Q: What are the target and the starting design, and how do they sit together?

Target, an HTH hxlR-type domain-containing protein from Pseudomonadota: MPARDAAVKKAPFRDMVPFEKPPAKPARGNKAQRGNWPTNPYAQDCPTRLVLDRIADKWTVLLLILLSRRPWRFNELRREIGGLTQKMASQTLKGLERDGLVKRKVTPTVPVTVEYSITPLGRTLSDTVDGLRIWAEQHMGDVAKAQSQYDRTKAQTV

Starting design, a 93-residue minibinder: MSKRTKEIKKKLKSPLKVLVEVAKSDGDDDEKDRIIRYVKKRLKKILKEIPKSGDGDKELRKLARAILALLEDYDILTKDEFIDVIRIAEDQL

This is the structural model for those sequences.
């Protein structure tokens, strides 16, 4: 019970309550940037969904967390993250580079070196999503227990 | 430099030129993959021909292995980056 309260206090996701009131616009002189207001994540076309879709990919979360610790070479990342294929790593890192979350540095030597590092923007996202990793590590016992109970109940219905 | 080492350097030059041409082409991805597999086979054969001892032979084996490693992951490079690496390898021959 105290750990749940502490986790809630430290979980940055809850501090990012998604529904903001639209700012009260001064009636005069301020040009509200309506095109710059992506404030409804429950709308299908809200641009914030693109970021939410990104972090729903476990490879994105794991890569950002590793890259927040230090720069990594491409093949180092693949070896550190079990099950990460070359195709998934390449596709995920290209997306992160496109989003401005990581930087890619190629040293054109023989052998070639491709290194990735986190950007300042990427670090802000990594700090946010690291809480997801922490939650998962702390609660996998409870999740596994619930899964076992569910699977026993469902096996009995058909 | 031994006569064998000079012959092996000559054999390495042609595959590298093929790699530059593949990278420059607007070709079909299937055709590029086929050409890359051919070059891998050629390089593996040349690597077996390089003696395991000898002064210049160690550097040639390193170069051949580095090119083979590049070809396993070539899609993580842009076209220009790939060409730059291959031209640096050519300069070492």
């Amino acid at each position: 019970m105290p750990a749940r309260d502490a986790a809630v206090k430290k979980a940055p996701f809850r501090d990012m309550v998604p529904f903001e009131k639209p700012p009260a616009k001064p009636a005069r002189g301020n040009k509200a940037q309506r095109g710059n207001w992506p404030t409804n994540p429950y709308a299908q076309d809200c641009p914030t969904r693109l970021v939410l879709d990104r972090i729903a990919d476990k490879w994105t979360v794991l890569l950002l967390i590793l890259l927040s610790r230090r720069p990594w070479r491409f093949n180092e990342l693949r070896r550190e993250i079990g099950g990460l294929t070359q195709k998934m790593a390449s596709q995920t890192l290209k997306g992160l580079e496109r989003d401005g979350l990581v930087k890619r540095k190629v040293t054109p030597t023989v052998p070639v070196t491709v290194e990735y590092s986190i950007t300042p923007l990427g670090r802000t996202l990594s700090d946010t999503v690291d809480g997801l990793r922490i939650w998962a590590e702390q609660h996998m016992g409870d999740v596994a227990k619930a899964q076992s109970q569910y699977d026993r109940t469902k096996a009995q219905t058909v | 430099m031994s006569k064998r080492t000079k012959e092996i350097k000559k054999k390495l030059k042609s595959p590298l030129k093929v790699l530059v041409e593949v990278a420059k082409s607007d070709g079909d991805d299937d055709e590029k993959d086929r050409i890359i597999r051919y070059v891998k086979k050629r390089l593996k054969k040349i690597l077996k021909e390089i003696p395991k001892s000898g002064d210049g032979d160690k550097e040639l084996r390193k170069l051949a292995r580095a090119i083979l490693a590049l070809l396993e992951d070539y899609d993580i490079l842009t076209k220009d980056e790939f060409i730059d690496v291959i031209r640096i390898a050519e300069d070492q021959l």

A: Every structure and outcome here is computed, and nothing is measured. The binder meets the target with its third and fourth helices and the loop between them. Its Ala66, Ile76, Leu77, Val85 and Ile88 cover a nonpolar surface running from the target's Phe74, across Val106 and Val114 on its strands, to the loop holding Pro108, Val110, Pro111 and Val112. The binder's Asp73, Asp75 and Glu81 add polar contacts.

Q: The first variant changes glutamate 72 to leucine and isoleucine 88 to glutamate. Glu72 grazes the target's Gln86, and Ile88 rests on its Pro108 and Val110. What happens?

A: Computed binding goes down sharply, and the variant has no reliable placement on the target. A charge against that nonpolar loop is a plausible cause, but the two substitutions cannot be separated. The starting design remains the baseline, the best so far.

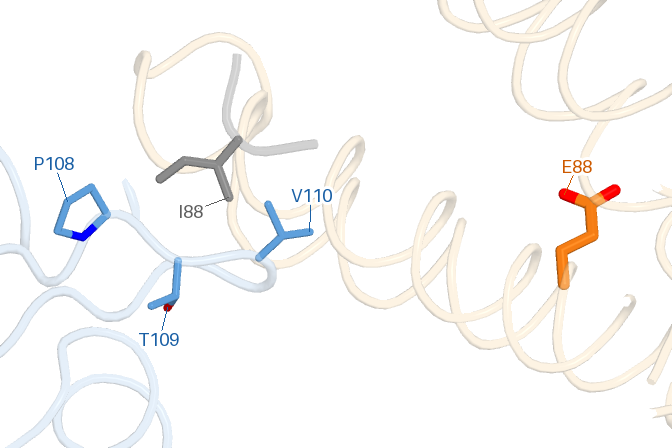
Isoleucine 88 to glutamate, overlaid on the earlier pose near the target's Pro108 and Val110, with the old side chain gray, the new one orange and target residues blue. These views use one predicted model apiece and draw its polar contacts as dashes; some don't hold up in repeat predictions, and the text doesn't count them.

Q: What about valine 85 to aspartate? Val85, in the fourth helix, lies against the target's Pro108 and Val112.

A: This is predicted to diminish binding greatly, leaving no dependable pose. Aspartate would probably have to shed water between nonpolar groups with no partner for its charge.

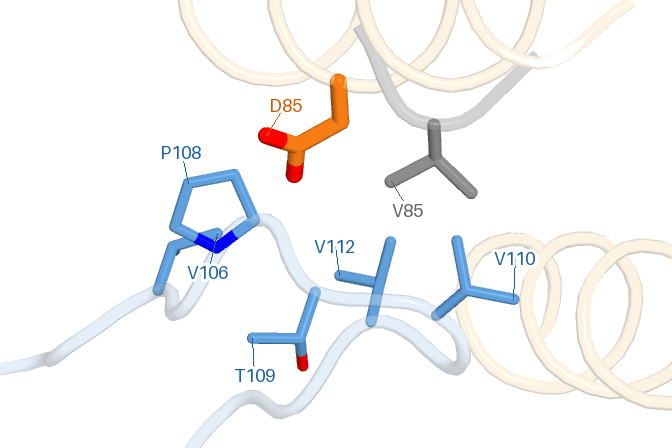
Valine 85 to aspartate, with the target's Pro108, Val110 and Val112.

Q: Suppose the third helix takes leucine 70 to arginine and isoleucine 76 to valine. Leu70 brushes the target's Val112, while Ile76 touches its Phe74 and Val114 and has a backbone hydrogen bond with its Arg104.

A: Computed binding goes far down, and the arrangement becomes uncertain. Valine may leave a gap, being one carbon shorter, or arginine may disturb the nonpolar packing. Either could be responsible.

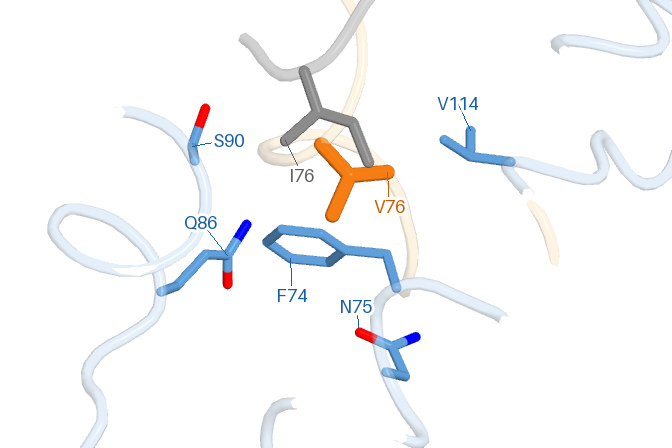
Isoleucine 76 to valine, with the target's Phe74, Ser90 and Val114.

Q: Glu81, in the fourth helix, forms a salt bridge with the target's Arg104 and leans on its Val106. How does glutamate 81 to aspartate fare?

A: Although the charge is kept, it is predicted to diminish binding severely, and no clear pose emerges. Length seems to matter, as aspartate may struggle to reach the arginine and has less carbon to lay against the valine.

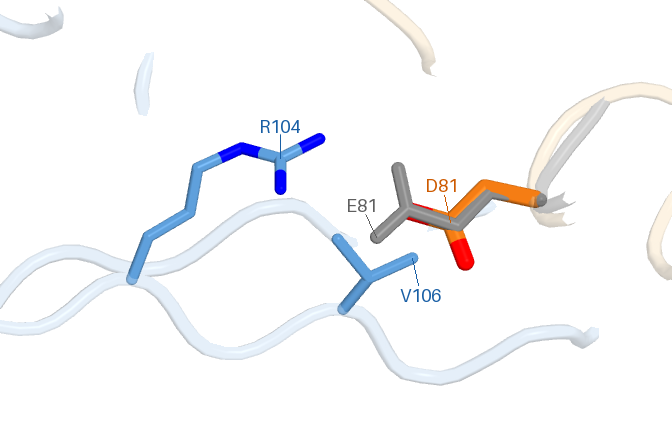
Glutamate 81 to aspartate, overlaid on the earlier pose beside the target's Arg104 and Val106.

Q: And leucine 70 to alanine with glutamate 81 to lysine, at the residues that touch the target's Val112 lightly and pair with its Arg104?

A: Down goes computed binding, by a wide margin, with no trustworthy pose. Lysine would face a like charge on the target's Arg104, though trimming the binder's Leu70 may also contribute.

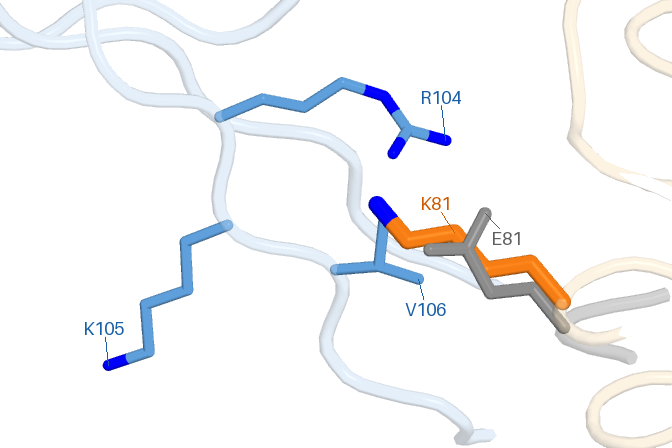
Glutamate 81 to lysine, overlaid on the earlier pose beside the target's Arg104, Lys105 and Val106.

Q: In the fourth helix, what of aspartate 84 to arginine plus alanine 89 to proline? Asp84 has no lasting target contact, and Ala89 only skims the target's Val110.

A: The pair is predicted to diminish binding heavily, and the docking is unresolved. Proline lacks the backbone hydrogen a helix needs and could distort this one, but the charge reversal at 84 is not ruled out.

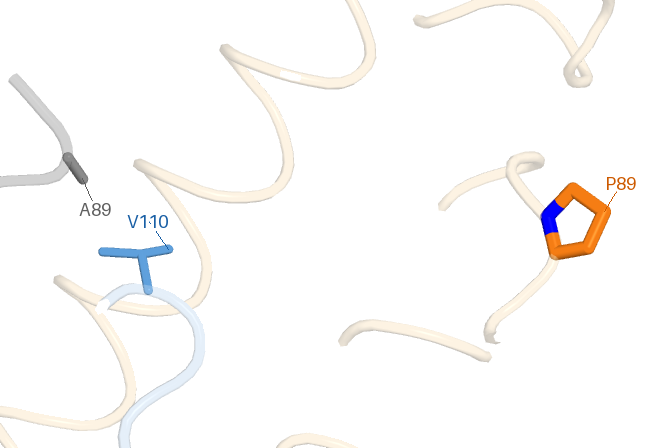
Alanine 89 to proline, overlaid on the earlier pose near the target's Val110.

Q: How about glutamate 81 to valine, again at the residue meeting the target's Arg104 and Val106?

A: Computed binding goes down steeply, without a credible pose. Valine cannot make the salt bridge. Taken with aspartate and lysine, this suggests the position needs both negative charge and reach.

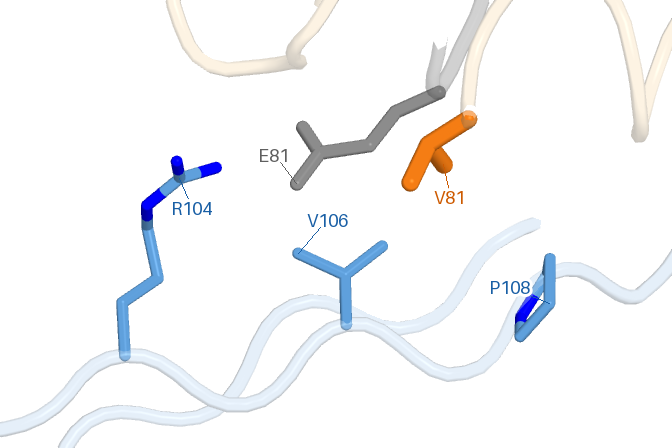
Glutamate 81 to valine, with the target's Arg104, Val106 and Pro108.

Q: Leu77, in the binder's connecting loop, nestles against the target's Val106 and Val112. What does leucine 77 to methionine do?

A: It is predicted to diminish binding, less drastically than the earlier variants, though its placement is also uncertain. Methionine is nonpolar too, so leucine's branched shape may be what fits. The baseline is still the starting design.

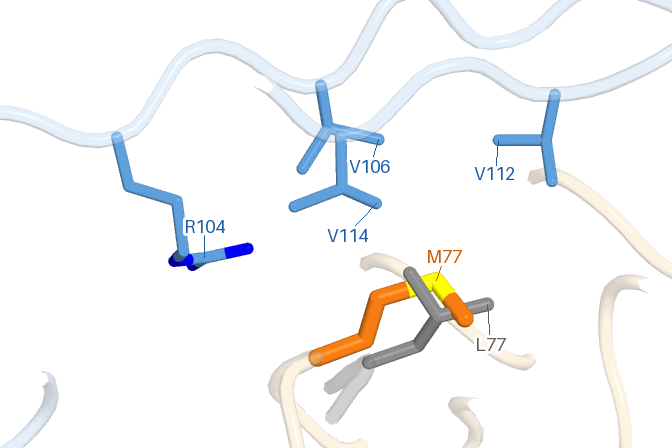
Leucine 77 to methionine, with the target's Val106, Val112 and Val114.

Q: Asp57, in the third helix, makes no persistent contact with the target. What follows from aspartate 57 to threonine?

A: Computed binding goes up, and this becomes the baseline. Thr57 also stays clear of the target. Elsewhere, the binder's Asp73 now touches the target's Phe74 and its Asp75 hydrogen-bonds to the target's Ser90, while its Leu77 loses the target's Val112. Any effect is presumably indirect, perhaps through how the helix settles.

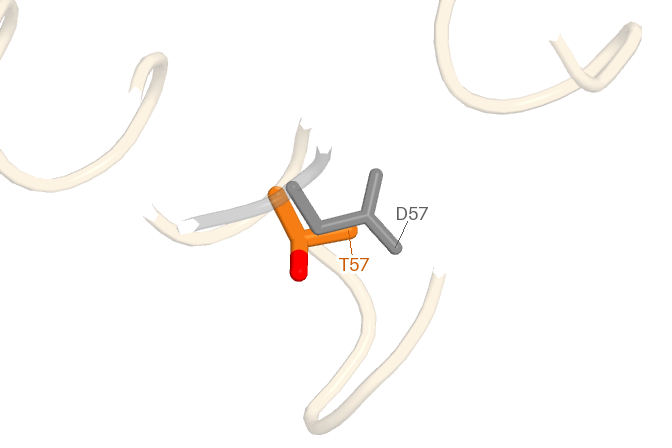
Aspartate 57 to threonine, with no target residue near enough to draw.

Q: On that baseline, Leu77 still contacts the target's Val106. What about leucine 77 to arginine?

A: A large drop in computed binding follows, and no pose is convincing. A long, charged side chain probably suits the valine poorly and may be repelled by the target's Arg104. As with methionine, leucine's compact fit would be lost.

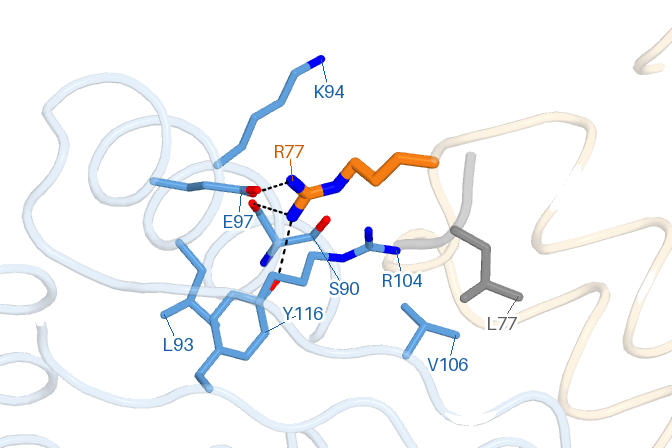
Leucine 77 to arginine, with target residues including Lys94, Arg104 and Val106.

Q: Take lysine 3 to serine with glutamate 72 to aspartate. Lys3, in the first helix, has no regular target contact, and Glu72 just reaches the target's Gln86.

A: Together they are predicted to boost binding, and both join the baseline. Ser3 remains off the interface, and Asp72 keeps only a faint touch on the target's Gln86. The contacts do not explain the gain, and neither substitution can be credited alone.

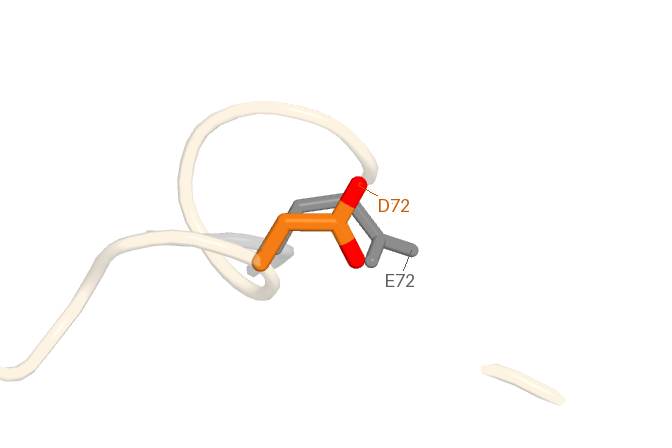
Glutamate 72 to aspartate, with no target residue close enough to show.

Q: Asp75, in the third helix, now hydrogen-bonds to the target's Gln86 and Ser90 and has a backbone hydrogen bond with its Lys94. What comes of aspartate 75 to leucine?

A: Computed binding goes down, so the baseline stands. Leu75 loses all those bonds and merely grazes the target's Ser90, although the binder's Asp72 gains a backbone hydrogen bond with the target's Gln86. This polar patch seems to want a side chain that can accept several hydrogen bonds.

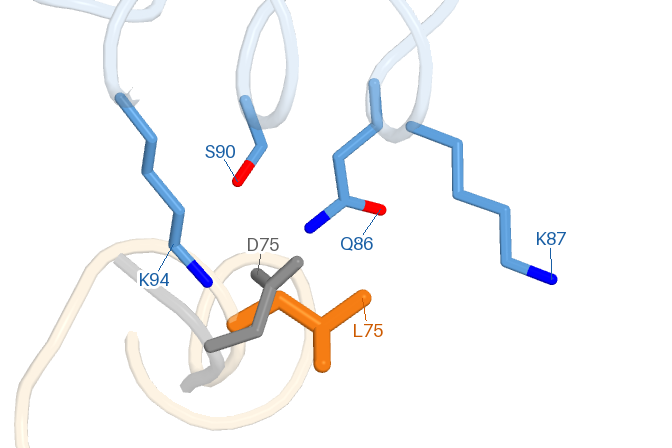
Aspartate 75 to leucine, with the target's Gln86, Ser90 and Lys94.

Q: Nearby, Asp73 lies against the target's Phe74 and hydrogen-bonds to its Asn75 and Gln86. What about aspartate 73 to asparagine?

A: The substitution is predicted to boost binding and is carried forward. Asn73 keeps the same partners, so the contacts alone give no reason. A neutral amide may be easier to bury beside an aromatic ring, and it can donate hydrogen bonds as well as accept them.

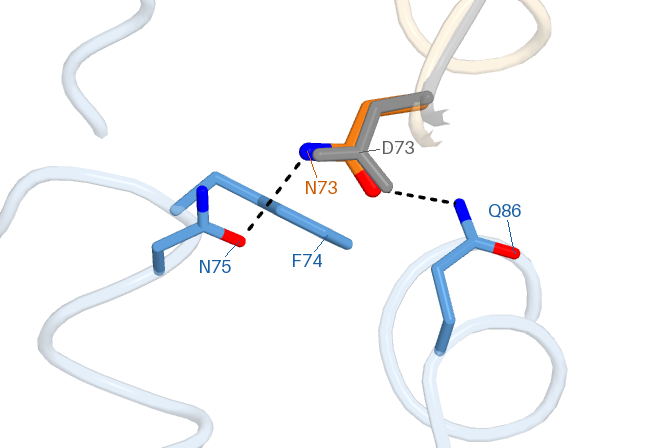
Aspartate 73 to asparagine, with the target's Phe74, Asn75 and Gln86.

Q: What if asparagine 73 to phenylalanine is paired with aspartate 75 to serine? Between them, the old residues touch the target's Phe74 and hydrogen-bond with its Asn75, Gln86, Ser90 and Lys94.

A: Computed binding goes down a long way, and the baseline keeps Asn73 and Asp75. Phe73 contacts the target's Phe74, Val112 and Val114 but makes no hydrogen bonds, and Ser75 retains only the backbone bond with the target's Lys94. The binder's Leu70, Asp72 and Ala89 gain contacts with the target's Val112, Gln86 and Val110, respectively. The extra contacts apparently cannot replace the polar network, though each substitution's share is unknown.

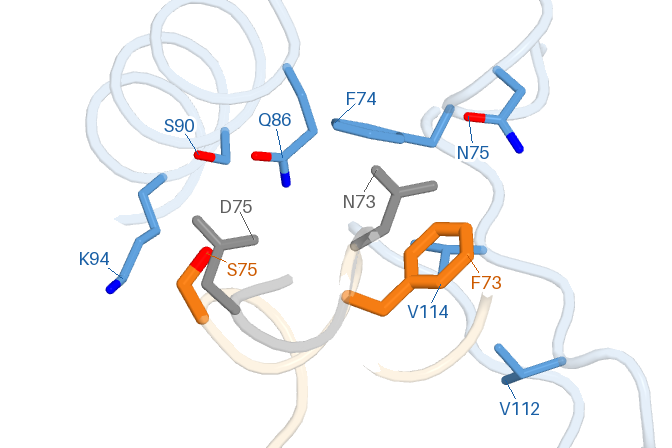
Asparagine 73 to phenylalanine and aspartate 75 to serine, with target residues including Phe74, Asn75, Gln86 and Ser90.

Q: Lys40, in the second helix, has no sustained target contact. How does lysine 40 to leucine turn out?

A: It is predicted to diminish binding substantially and is not kept. Leu40 stays off the target too, yet the interface shifts. The binder's Ala66 loses the target's Val110 and Pro111, and its Asn73 loses the target's Phe74. The binder's Ala69, Leu71 and Asp72 instead meet the target's Pro111, Gln86 and Asn75, respectively. Altered helix packing could be the cause, but the contacts do not establish it.

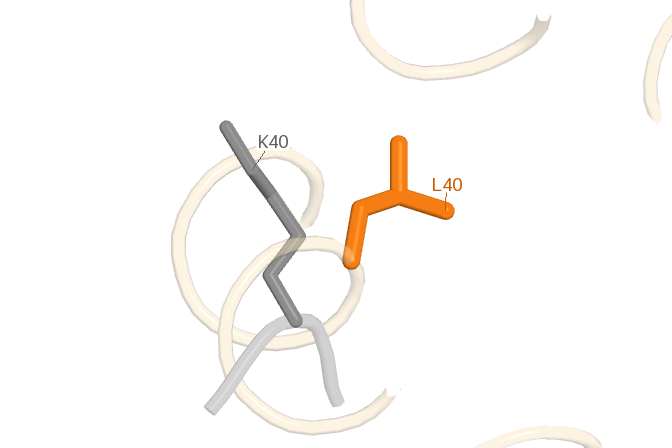
Lysine 40 to leucine, with no target residue within drawing range.

Q: Which design is best overall?

A: The one combining lysine 3 to serine, aspartate 57 to threonine, glutamate 72 to aspartate and aspartate 73 to asparagine. Its computed binding is far above the start's, and its interface is predicted with confidence.

Final design: MSSRTKEIKKKLKSPLKVLVEVAKSDGDDDEKDRIIRYVKKRLKKILKEIPKSGDGTKELRKLARAILALLDNYDILTKDEFIDVIRIAEDQL

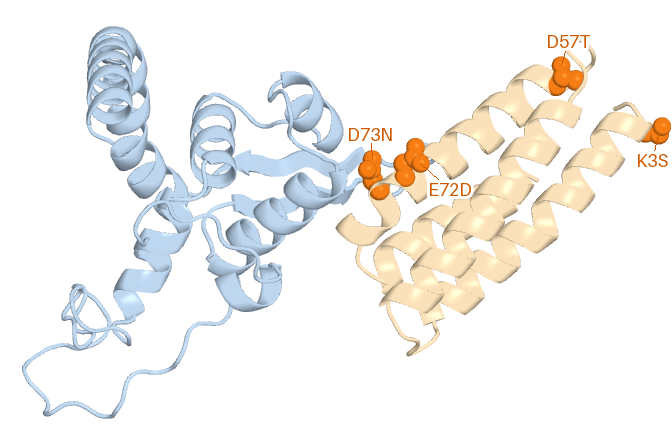
The whole final complex, with the target pale blue, the binder pale orange and side chains that differ from the start as orange spheres.

Q: What does this target want from a binder?

A: The predictions favor nonpolar side chains along the target's strands and loop: leucine at binder position 77 against Val106, and valine at 85 against Pro108 and Val112. Ala66, Ile76 and Ile88 complete that surface, though none is varied alone. They also favor glutamate at 81 to reach the target's Arg104, asparagine at 73 for its Asn75 and Gln86, and aspartate at 75 for its Gln86 and Ser90.

They disfavor charges on the nonpolar surface, shortening or neutralizing Glu81, trading hydrogen bonds for nonpolar bulk, and possibly proline in the fourth helix. Positions away from the target need care too, since substitutions at 57 and 40 move computed binding in opposite directions.